Side-chain changes in a nanobody against a BrnT family toxin

The surface this nanobody covers on its target, a bacterial BrnT family toxin, takes in the end of a helix, the loop that follows it and neighbouring strands bearing aliphatic and aromatic side chains. All the structures and binding outcomes described here are computed, and none has been measured.

Target: MYFEWDEKKNKTNIKKHGISFEEACQIFTDPHLLLIPDPCDSEERWNAIGFVETILFVVYTERNDGTLRIISARKANKEEINGYKNNDFRRN

Starting nanobody: QLQLVESGGGLVQAGGSMRLSCAASGSSITGVMGWHRQAPGKQRELVAAIALGRTYYDDSVKGRFTISRDNTKNTVYLQMNSLKVEDTAVYYCARGLGVYGEYDYWGQGTQVTVSS

Co-folded model of the target and the binder:
């Protein structure tokens, strides 16, 4: 699984949210990851909710070759945390 | 609206192989896709799932079944090898938000019958 991003956006995301895209990528190894389609038609964006020390909300797209392009990352809010916990009864 | 159609089921002898296909229309199959099965008188159970290139298998099928996805054909596959009579069931393709969560889009199912 390969990742890519705009490094200028990564630096902005760190300043804004305290989360690097390098850290955000680690949620994609979470076996309890949630993948939620985003209605943005022009980019086919998806929202991933997964755990890395805390529960993160990561916006991404998938390239044709399977590379994941990270667009933004932040800590999940209360509703998103509840959605993650309700769809996941335990770790395997 | 996402629609899922399974195909490839039928009758096969024990030890044989079969490949199921799940063709999607109305939306892409990116996200979490799963194969479930239901034998008569039993609860529906998750058999295999795929999320971004990670695969998950029920212990009863590990090493025998392989799930795969072809995004260009908008299709999910289940390759079933070394089939056992216990694998006899209706197999359903489904999409959900998490591997172990609820699946909210379901196909009509395809019958797989394994004879001894």
């Amino acid at each position: 699984m390969y990742f890519e991003w705009d490094e200028k956006k990564n630096k902005t995301n760190i300043k804004k949210h305290g989360i690097s895209f390098e850290e955000a990528c680690q949620i994609f190894t979470d076996p309890h990851l949630l993948l939620i389609p985003d209605p943005c038609d022009s980019e086919e964006r998806w929202n991933a909710i997964g755990f890395v020390e805390t529960i993160l909300f990561v916006v991404y797209t998938e390239r044709n070759d399977g590379t994941l392009r990270i667009i933004s990352a932040r800590k999940a809010n209360k509703e998103e945390i509840n959605g993650y916990k309700n769809n996941d009864f335990r770790r395997n | 609206q996402l629609q899922l159609v399974e195909s490839g089921g039928g009758l096969v002898q024990a030890g044989g192989s079969m490949r199921l296909s799940c063709a999607a229309s109305g939306s892409s199959i990116t996200g979490v896709m799963g194969w479930h099965r239901q034998a008569p008188g039993k609860q529906r159970e998750l058999v295999a799932a795929i999320a971004l290139g990670r695969t998950y298998y029920d212990d009863s099928v590990k090493g025998r079944f392989t799930i795969s996805r072809d995004n260009t054909k908008n299709t999910v596959y289940l390759q079933m090898n070394s089939l056992k009579v216990e694998d006899t069931a209706v197999y359903y393709c489904a999409r959900g938000l998490g591997v172990y969560g609820e699946y909210d889009y379901w196909g009509q199912g395809t019958q797989v019958t394994v004879s001894s």

Numbering is sequential along each chain and follows no antibody scheme. At the start, the binder's CDR1 lies against target Leu35 and Trp46, CDR2 sets Leu52 among target Phe28, Leu35, Tyr60 and Leu68, and CDR3 runs alongside the target strand carrying Leu35 and Ile36. Each step modifies the working design, meaning the best sequence so far.

1. G53Q+L97Y changes Gly53 in CDR2, which has no lasting contact, and Leu97 in CDR3, which rests on target Ile36 and shares a main-chain hydrogen bond with target Leu35. The variant is predicted to be better able to bind, and it becomes the working design. Gln53 reaches target Met1 and hydrogen-bonds to the backbone of target Gly66, while Tyr97 keeps the main-chain bond and leans on target Pro37. Both larger side chains probably bury more surface, though either could account for the gain.

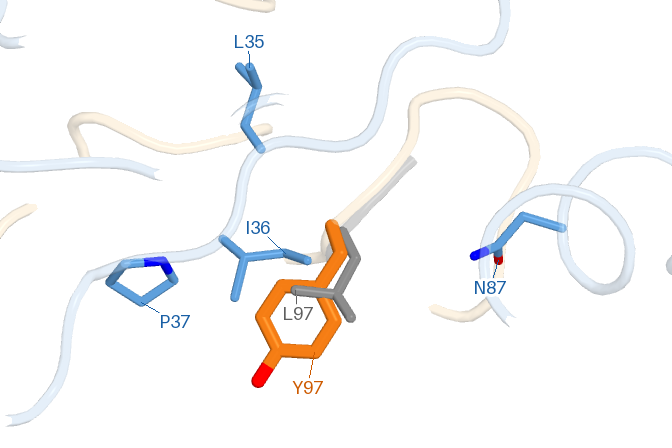
L97Y beside target Leu35, Ile36 and Pro37, with the old side chain gray, the new one orange and target residues blue. The close-ups each come from a single predicted structure, whose polar contacts are dashed; the description keeps to bonds found in a majority of the models.

2. A51M lengthens a CDR2 alanine that only grazes target Leu35. Variant and working design are predicted to bind about equally, so Ala51 stays. Met51 lies against target Leu33 and Leu35, but binder Val32 loses its own contact with Leu35, which suggests that one hydrophobic contact has simply replaced another.

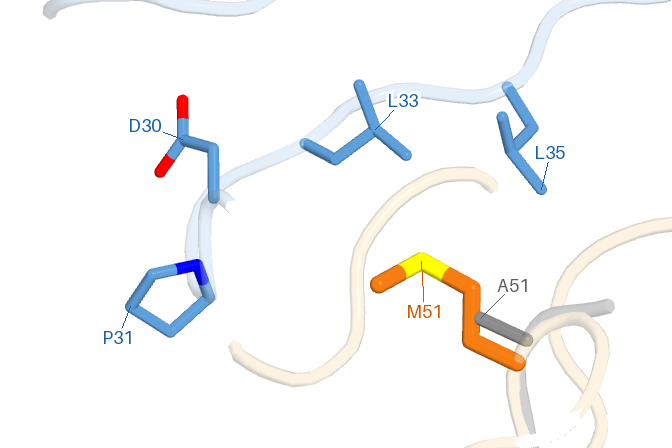
A51M with target Asp30, Pro31, Leu33 and Leu35.

3. Y100S+G101W alters adjacent CDR3 residues: Tyr100, which lies on target Pro31 and His32, and Gly101, which brushes target Asn87. The pair makes for a far worse predicted binder and is dropped. The variant has no reliable modelled pose, so there are no new contacts to read. Tryptophan may be too large for the glycine's place, but this step cannot separate the two changes.

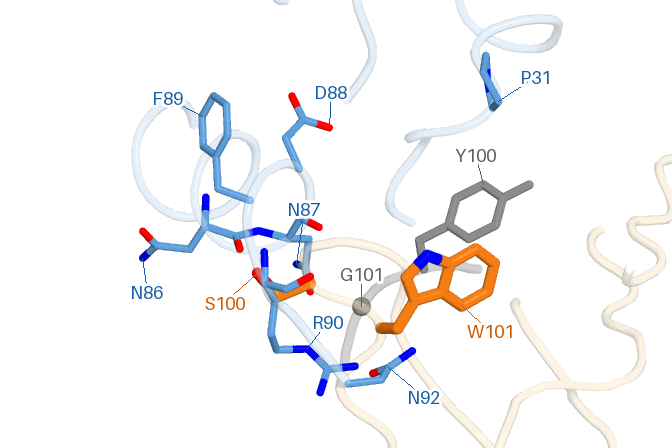
Y100S+G101W laid onto the working design's pose, near target Pro31, Asn87 and Arg90.

4. T30N+V32F acts on CDR1, where Thr30 touches and hydrogen-bonds to target Trp46, and Val32 sits on target Leu35. The variant is expected to keep roughly the same affinity and is not adopted. Asn30 meets Trp46 without the hydrogen bond, and Phe32 covers target Leu33 as well as Leu35. Binder Arg54 gains hydrogen bonds to the target backbone and binder Arg69 pairs with target Glu62, while binder Tyr56 and Tyr97 leave target Pro31 and Pro37. The gains and losses plausibly cancel.

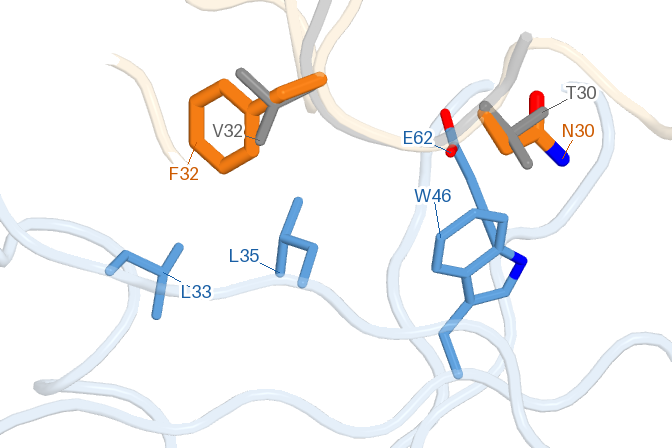
T30N+V32F with target Leu33, Leu35, Trp46 and Glu62.

5. G98V+Y100L replaces, in CDR3, a glycine that skims target Leu33 and Leu34 and the tyrosine over target Pro31 and His32. The computed effect on binding is a large reduction, and the working design stands. No dependable complex emerges. A branched valine might crowd the target strand or distort the loop, although neither change is tested alone.

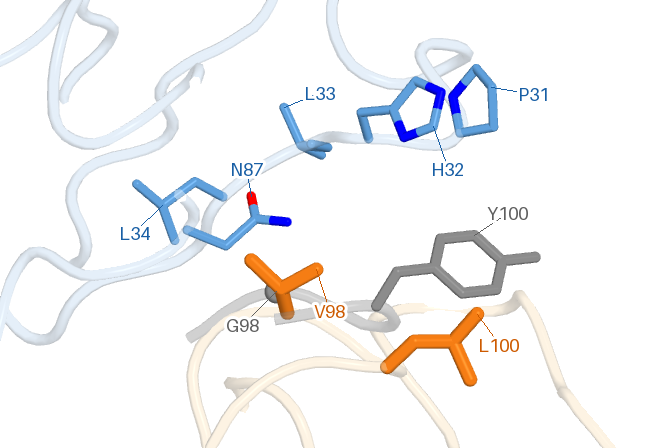
G98V+Y100L near target Pro31, His32, Leu33 and Leu34.

6. T30I+V32F again replaces the CDR1 valine on target Leu35, now with isoleucine in place of the threonine bonded to target Trp46. This is predicted to leave the nanobody less able to bind, and it is set aside. Ile30 hardly reaches Trp46, which binder Ile29 now contacts, and Phe32 meets only Leu35. Since step 4 shares the phenylalanine, the difference points to position 30, where a polar side chain seems to fit better than a purely hydrophobic one.

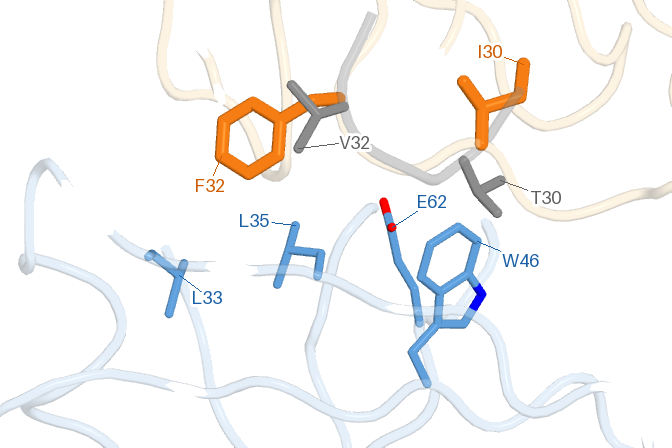
T30I+V32F with target Leu33, Leu35, Trp46 and Glu62.

7. L52V+R54I changes two CDR2 residues. Leu52 sits among target Met1, Phe28, Leu35, Tyr60 and Leu68, and Arg54 lies on target Thr29. The variant is predicted to bind much more tightly and becomes the working design. Val52 holds the same cluster apart from Tyr60, and Ile54 spreads over target Thr29, Asp30, Pro31 and Leu33, as binder Tyr56 leaves Pro31. Over in CDR3, Tyr97, Glu102 and Asp104 all engage target Arg90, the last through a salt bridge. The more compact pair may let the whole nanobody settle differently, and the credit belongs to the two jointly.

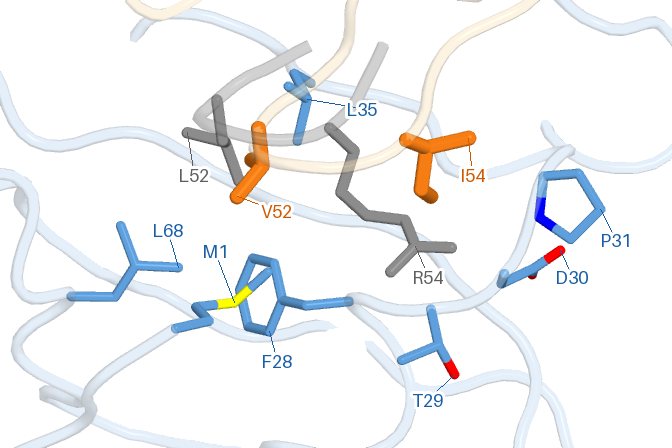
L52V+R54I among target Met1, Phe28, Thr29, Pro31, Leu35 and Leu68.

8. T30R puts a long, positive side chain where the CDR1 threonine now touches target Trp46 and Glu62. In the model it makes for a far better binder, and it is carried forward. Arg30 keeps both contacts, forms a salt bridge with target Glu44, and hydrogen-bonds to target Asn64 and the backbone of Glu62. Elsewhere, binder Val52 reaches target Tyr60, framework Asn71 bonds to the backbone of target Arg63, and binder Glu102 pairs with target Arg90. Arginine probably suits this patch because it can lie along the tryptophan while delivering its charge to an acidic rim.

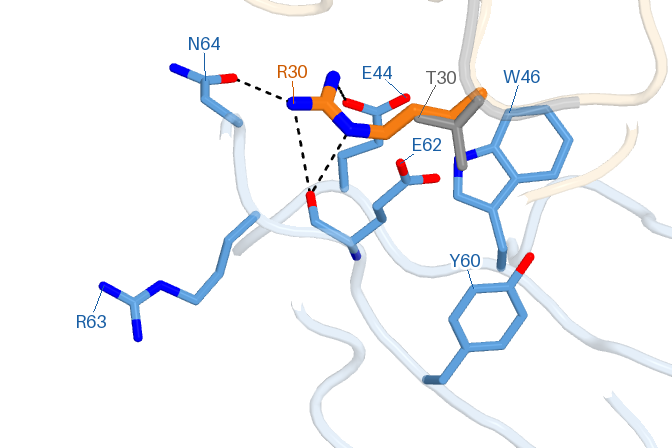
T30R with target Glu44, Trp46, Glu62 and Asn64.

9. S28K+Y97M replaces the CDR1 serine that hydrogen-bonds to target Glu44 and the CDR3 tyrosine lying against target Ile36, Phe89 and Arg90. The variant is expected to lose a great deal of affinity and is discarded. Met97 retains the tyrosine's partners. Lys28 forms a salt bridge with Glu44, while binder Arg30 switches its bridge to target Glu62, and the contacts to target Tyr60 and Arg63 lapse. Lysine may be competing with the arginine, though methionine could share the blame.

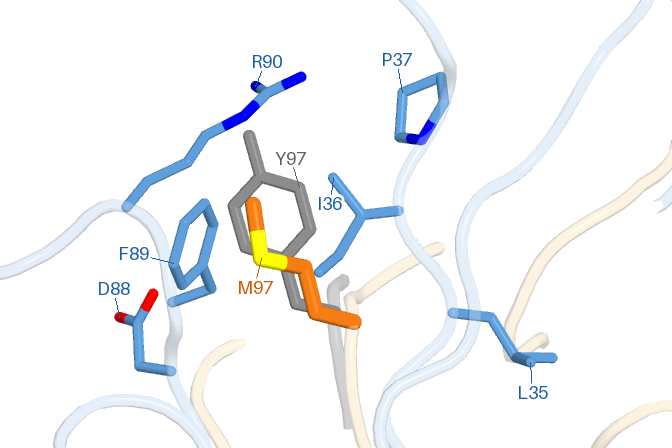
Y97M with target Leu35, Ile36, Phe89 and Arg90.

10. G31L adds a side chain to a CDR1 glycine in light contact with target Leu35 and Trp46. The predicted effect is a steep reduction in binding, so Gly31 remains. Leu31 contacts target Leu35, Ile36, Pro37 and Trp46, but binder Ser28 loses its bond to target Glu44, and binder Asn71 comes away from target Arg63 and Asn64. The leucine seems to act as a wedge, gaining local packing at the expense of the polar contacts nearby.

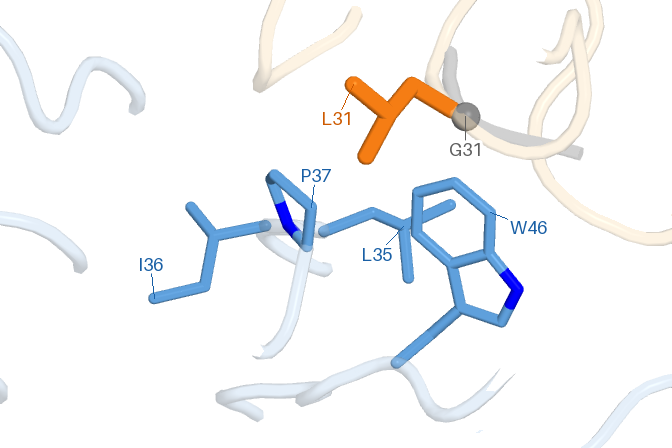
G31L with target Leu35, Ile36, Pro37 and Trp46.

11. S28T adds a methyl group to the CDR1 serine bonded to target Glu44. The variant is modelled as less able to bind and is not kept. Thr28 rests on target Trp46 instead of making that bond, and binder Val52 loses target Tyr60. Keeping a hydroxyl is apparently not enough, perhaps because branching changes where it points.

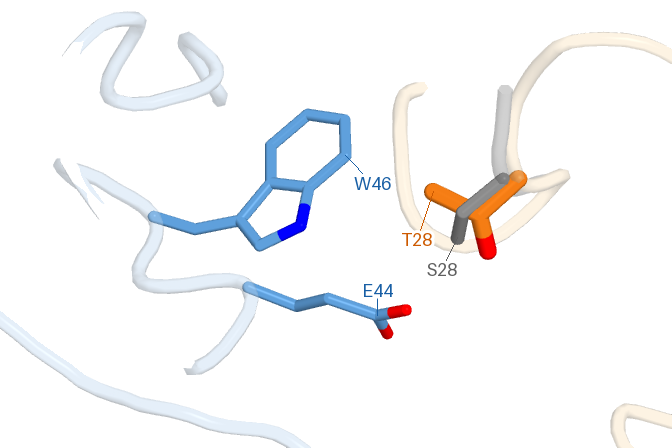
S28T beside target Glu44 and Trp46.

12. Y100N removes the CDR3 aromatic ring that lies on target His32. The two designs are predicted to bind about the same, and Tyr100 is retained. Asn100 makes only glancing contact with target His32 and Asn87, so the ring's packing probably contributes little. That casts suspicion on the glycine replacements in steps 3 and 5, without clearing serine or leucine at position 100.

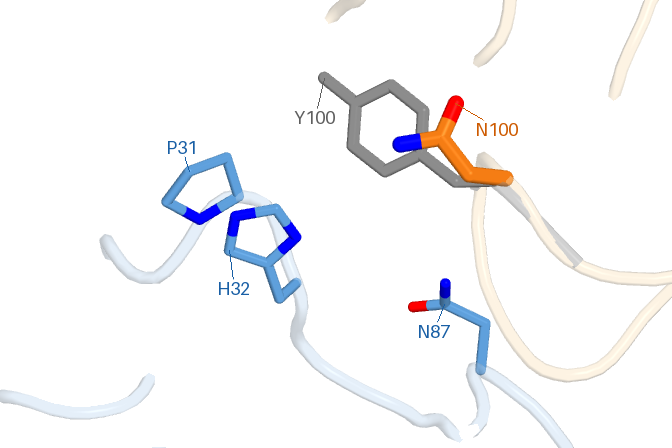
Y100N with target Pro31, His32 and Asn87.

13. G101A makes the smallest possible addition to the CDR3 glycine that brushes target Asn87. It makes for a worse binder in the prediction, and the glycine stays. Ala101 sits against Asn87 and no other contact is lost, so the contacts do not explain the result. The loop may need a backbone conformation that glycine adopts more easily.

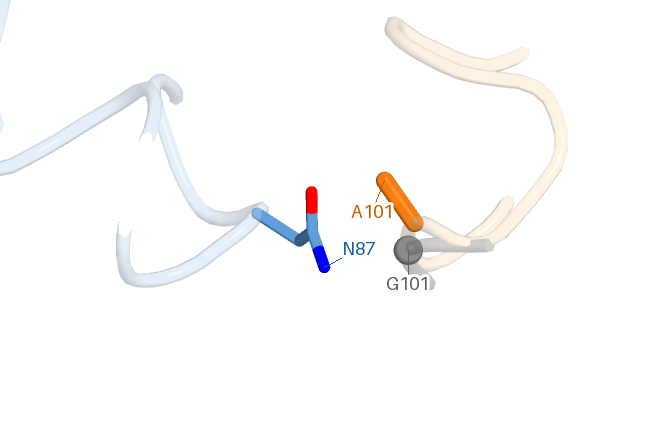
G101A beside target Asn87.

14. Y97M+G101Q changes the CDR3 tyrosine on target Ile36, Phe89 and Arg90, along with the glycine near target Asn87. The variant is expected to lose affinity and is passed over. Gln101 reaches target Leu34 and Asn87. Met97 keeps the main-chain bond and Ile36 but lets go of Phe89 and Arg90, and binder Asp104 loses its salt bridge. A looser hold on the target's C-terminal tail may contribute, though step 13 suggests that losing the glycine could be enough.

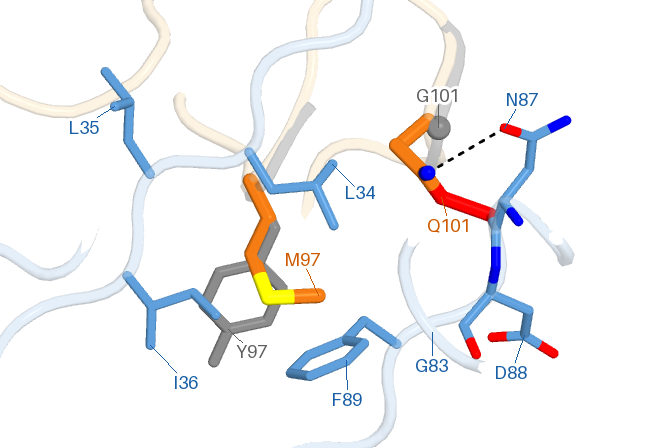
Y97M+G101Q with target Leu34, Ile36, Asn87 and Phe89.

15. E102D shortens the CDR3 glutamate paired with target Arg90. The computed effect on binding is essentially neutral, and Glu102 stays. Asp102 forms a salt bridge with target Arg91 instead, while coming close to the like charge of target Asp88. Adjacent arginines on the tail seem to give either acid a partner.

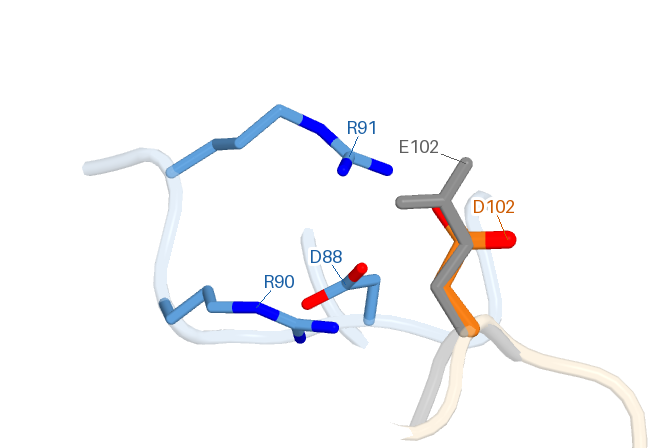
E102D with target Asp88, Arg90 and Arg91.

16. G101N+Y103S replaces the CDR3 glycine beside target Asn87 and a nearby tyrosine with no persistent target contact. The nanobody is predicted to be less able to bind, and neither change is kept. Asn101 hydrogen-bonds to Asn87, and Ser103 stays clear of the target. However, binder Val52, Tyr97 and Glu102 lose their respective interactions with target Tyr60, Phe89 and Arg90. Either change might reshape the loop at a cost the new bond cannot repay.

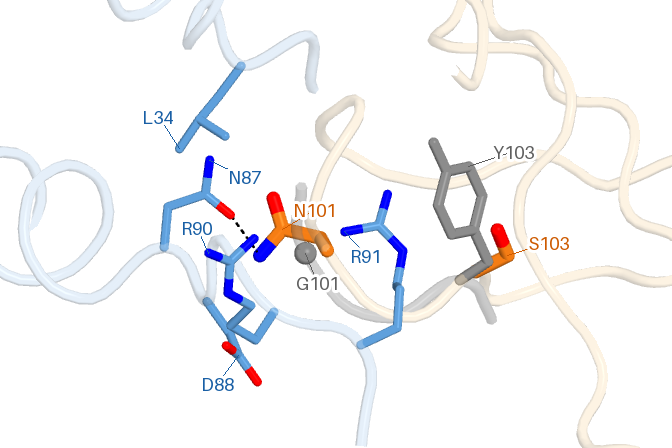
G101N+Y103S near target Leu34, Asn87 and Arg90.

17. S28Y+G101T enlarges both the CDR1 serine bonded to target Glu44 and the CDR3 glycine by target Asn87. Compared with the working design, the variant is predicted to bind much more weakly, and it is dropped. Tyr28 just grazes target Glu43, and Thr101 rests on Asn87. Binder Ser27 and Arg95 pick up polar contacts with Glu43, but binder Arg30 loses its bridge to Glu44, and the contacts to target Tyr60 and Arg63 go too. Those losses echo step 9, suggesting that a disturbed CDR1 compounds the cost of replacing the glycine.

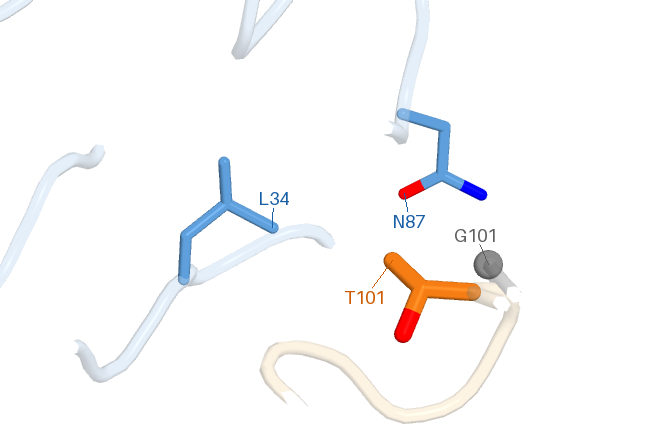
G101T beside target Leu34 and Asn87.

18. Y97R puts a positive charge in place of the CDR3 ring on target Ile36, Phe89 and Arg90. The variant is expected to have about the same affinity, so Tyr97 remains. Arg97 keeps the main-chain bond to target Leu35, still lies on Ile36 and Arg90, and adds a salt bridge to target Asp88 and a hydrogen bond to the backbone of Phe89. Repulsion from the nearby target Arg90 may offset those additions.

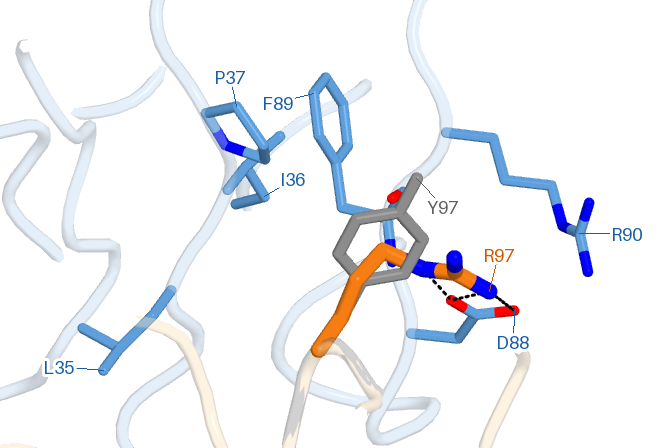
Y97R with target Leu35, Ile36, Asp88, Phe89 and Arg90.

19. G96W places tryptophan at a CDR3 glycine that only just reaches target Leu35. The predicted effect is a large reduction in binding, and the working design is unchanged. The variant cannot be placed on the target with confidence. One possibility is that so much bulk disrupts the main-chain pairing made by neighbouring binder Tyr97.

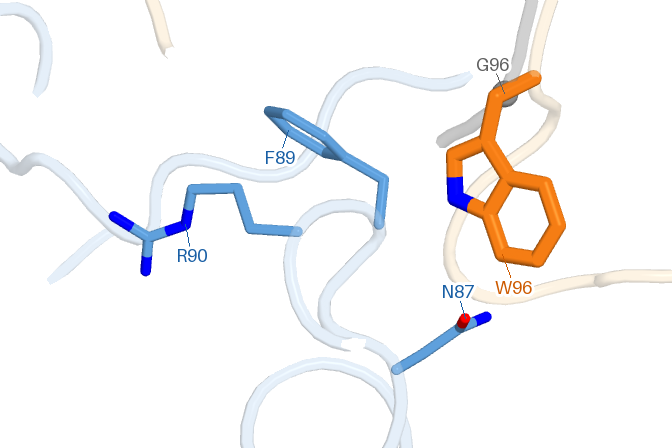
G96W with target Asn87, Phe89 and Arg90.

The best design of the series carries T30R+L52V+G53Q+R54I+L97Y, from steps 1, 7 and 8. It is predicted to bind far better than the starting nanobody, and its interface is modelled with confidence.

Final nanobody: QLQLVESGGGLVQAGGSMRLSCAASGSSIRGVMGWHRQAPGKQRELVAAIAVQITYYDDSVKGRFTISRDNTKNTVYLQMNSLKVEDTAVYYCARGYGVYGEYDYWGQGTQVTVSS

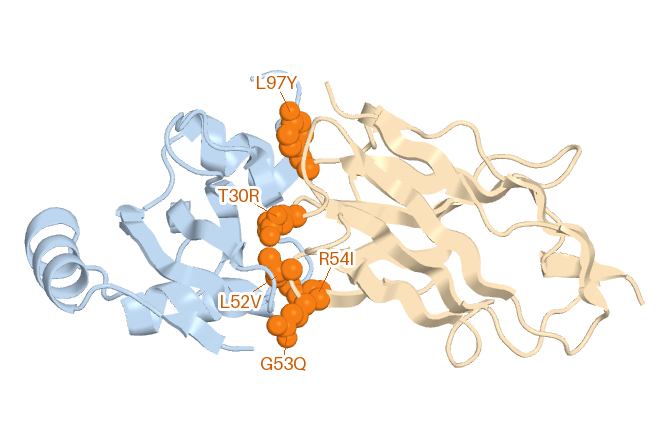
The whole final complex, with the target pale blue, the binder pale orange and side chains that differ from the start as orange spheres.

The predictions favor a binder that covers the hydrophobic centre around target Leu35 and matches the charges on either side of it. On the acidic side, the clearest preference is for arginine at binder position 30, lying on target Trp46 and reaching Glu44, Glu62 and Asn64. A small serine at binder position 28 also bonds to target Glu44, and framework Arg69, Asn71 and Thr72 meet the target from Glu62 to Asn64. At the centre, binder Val32 covers Leu35, and the compact hydrophobic pair Val52 and Ile54 is favored around target Phe28, with binder Gln53 against target Met1.

On the basic side, binder position 97 pairs its backbone with target Leu35 and extends a large side chain toward the tail, where tyrosine and arginine do about equally well. Acidic residues at binder positions 102 and 104 complement target Arg90, with aspartate tolerated at 102. Binder position 100 can do without its aromatic ring.

The predictions argue against enlarging binder Ser28 or replacing the glycines that lie close to the target. Single changes at binder Gly31, Gly96 and Gly101 all lower computed binding, even alanine at 101, and Gly98 is suspect from a paired change. Where replacing one of these glycines adds contacts, the model still prefers the glycine.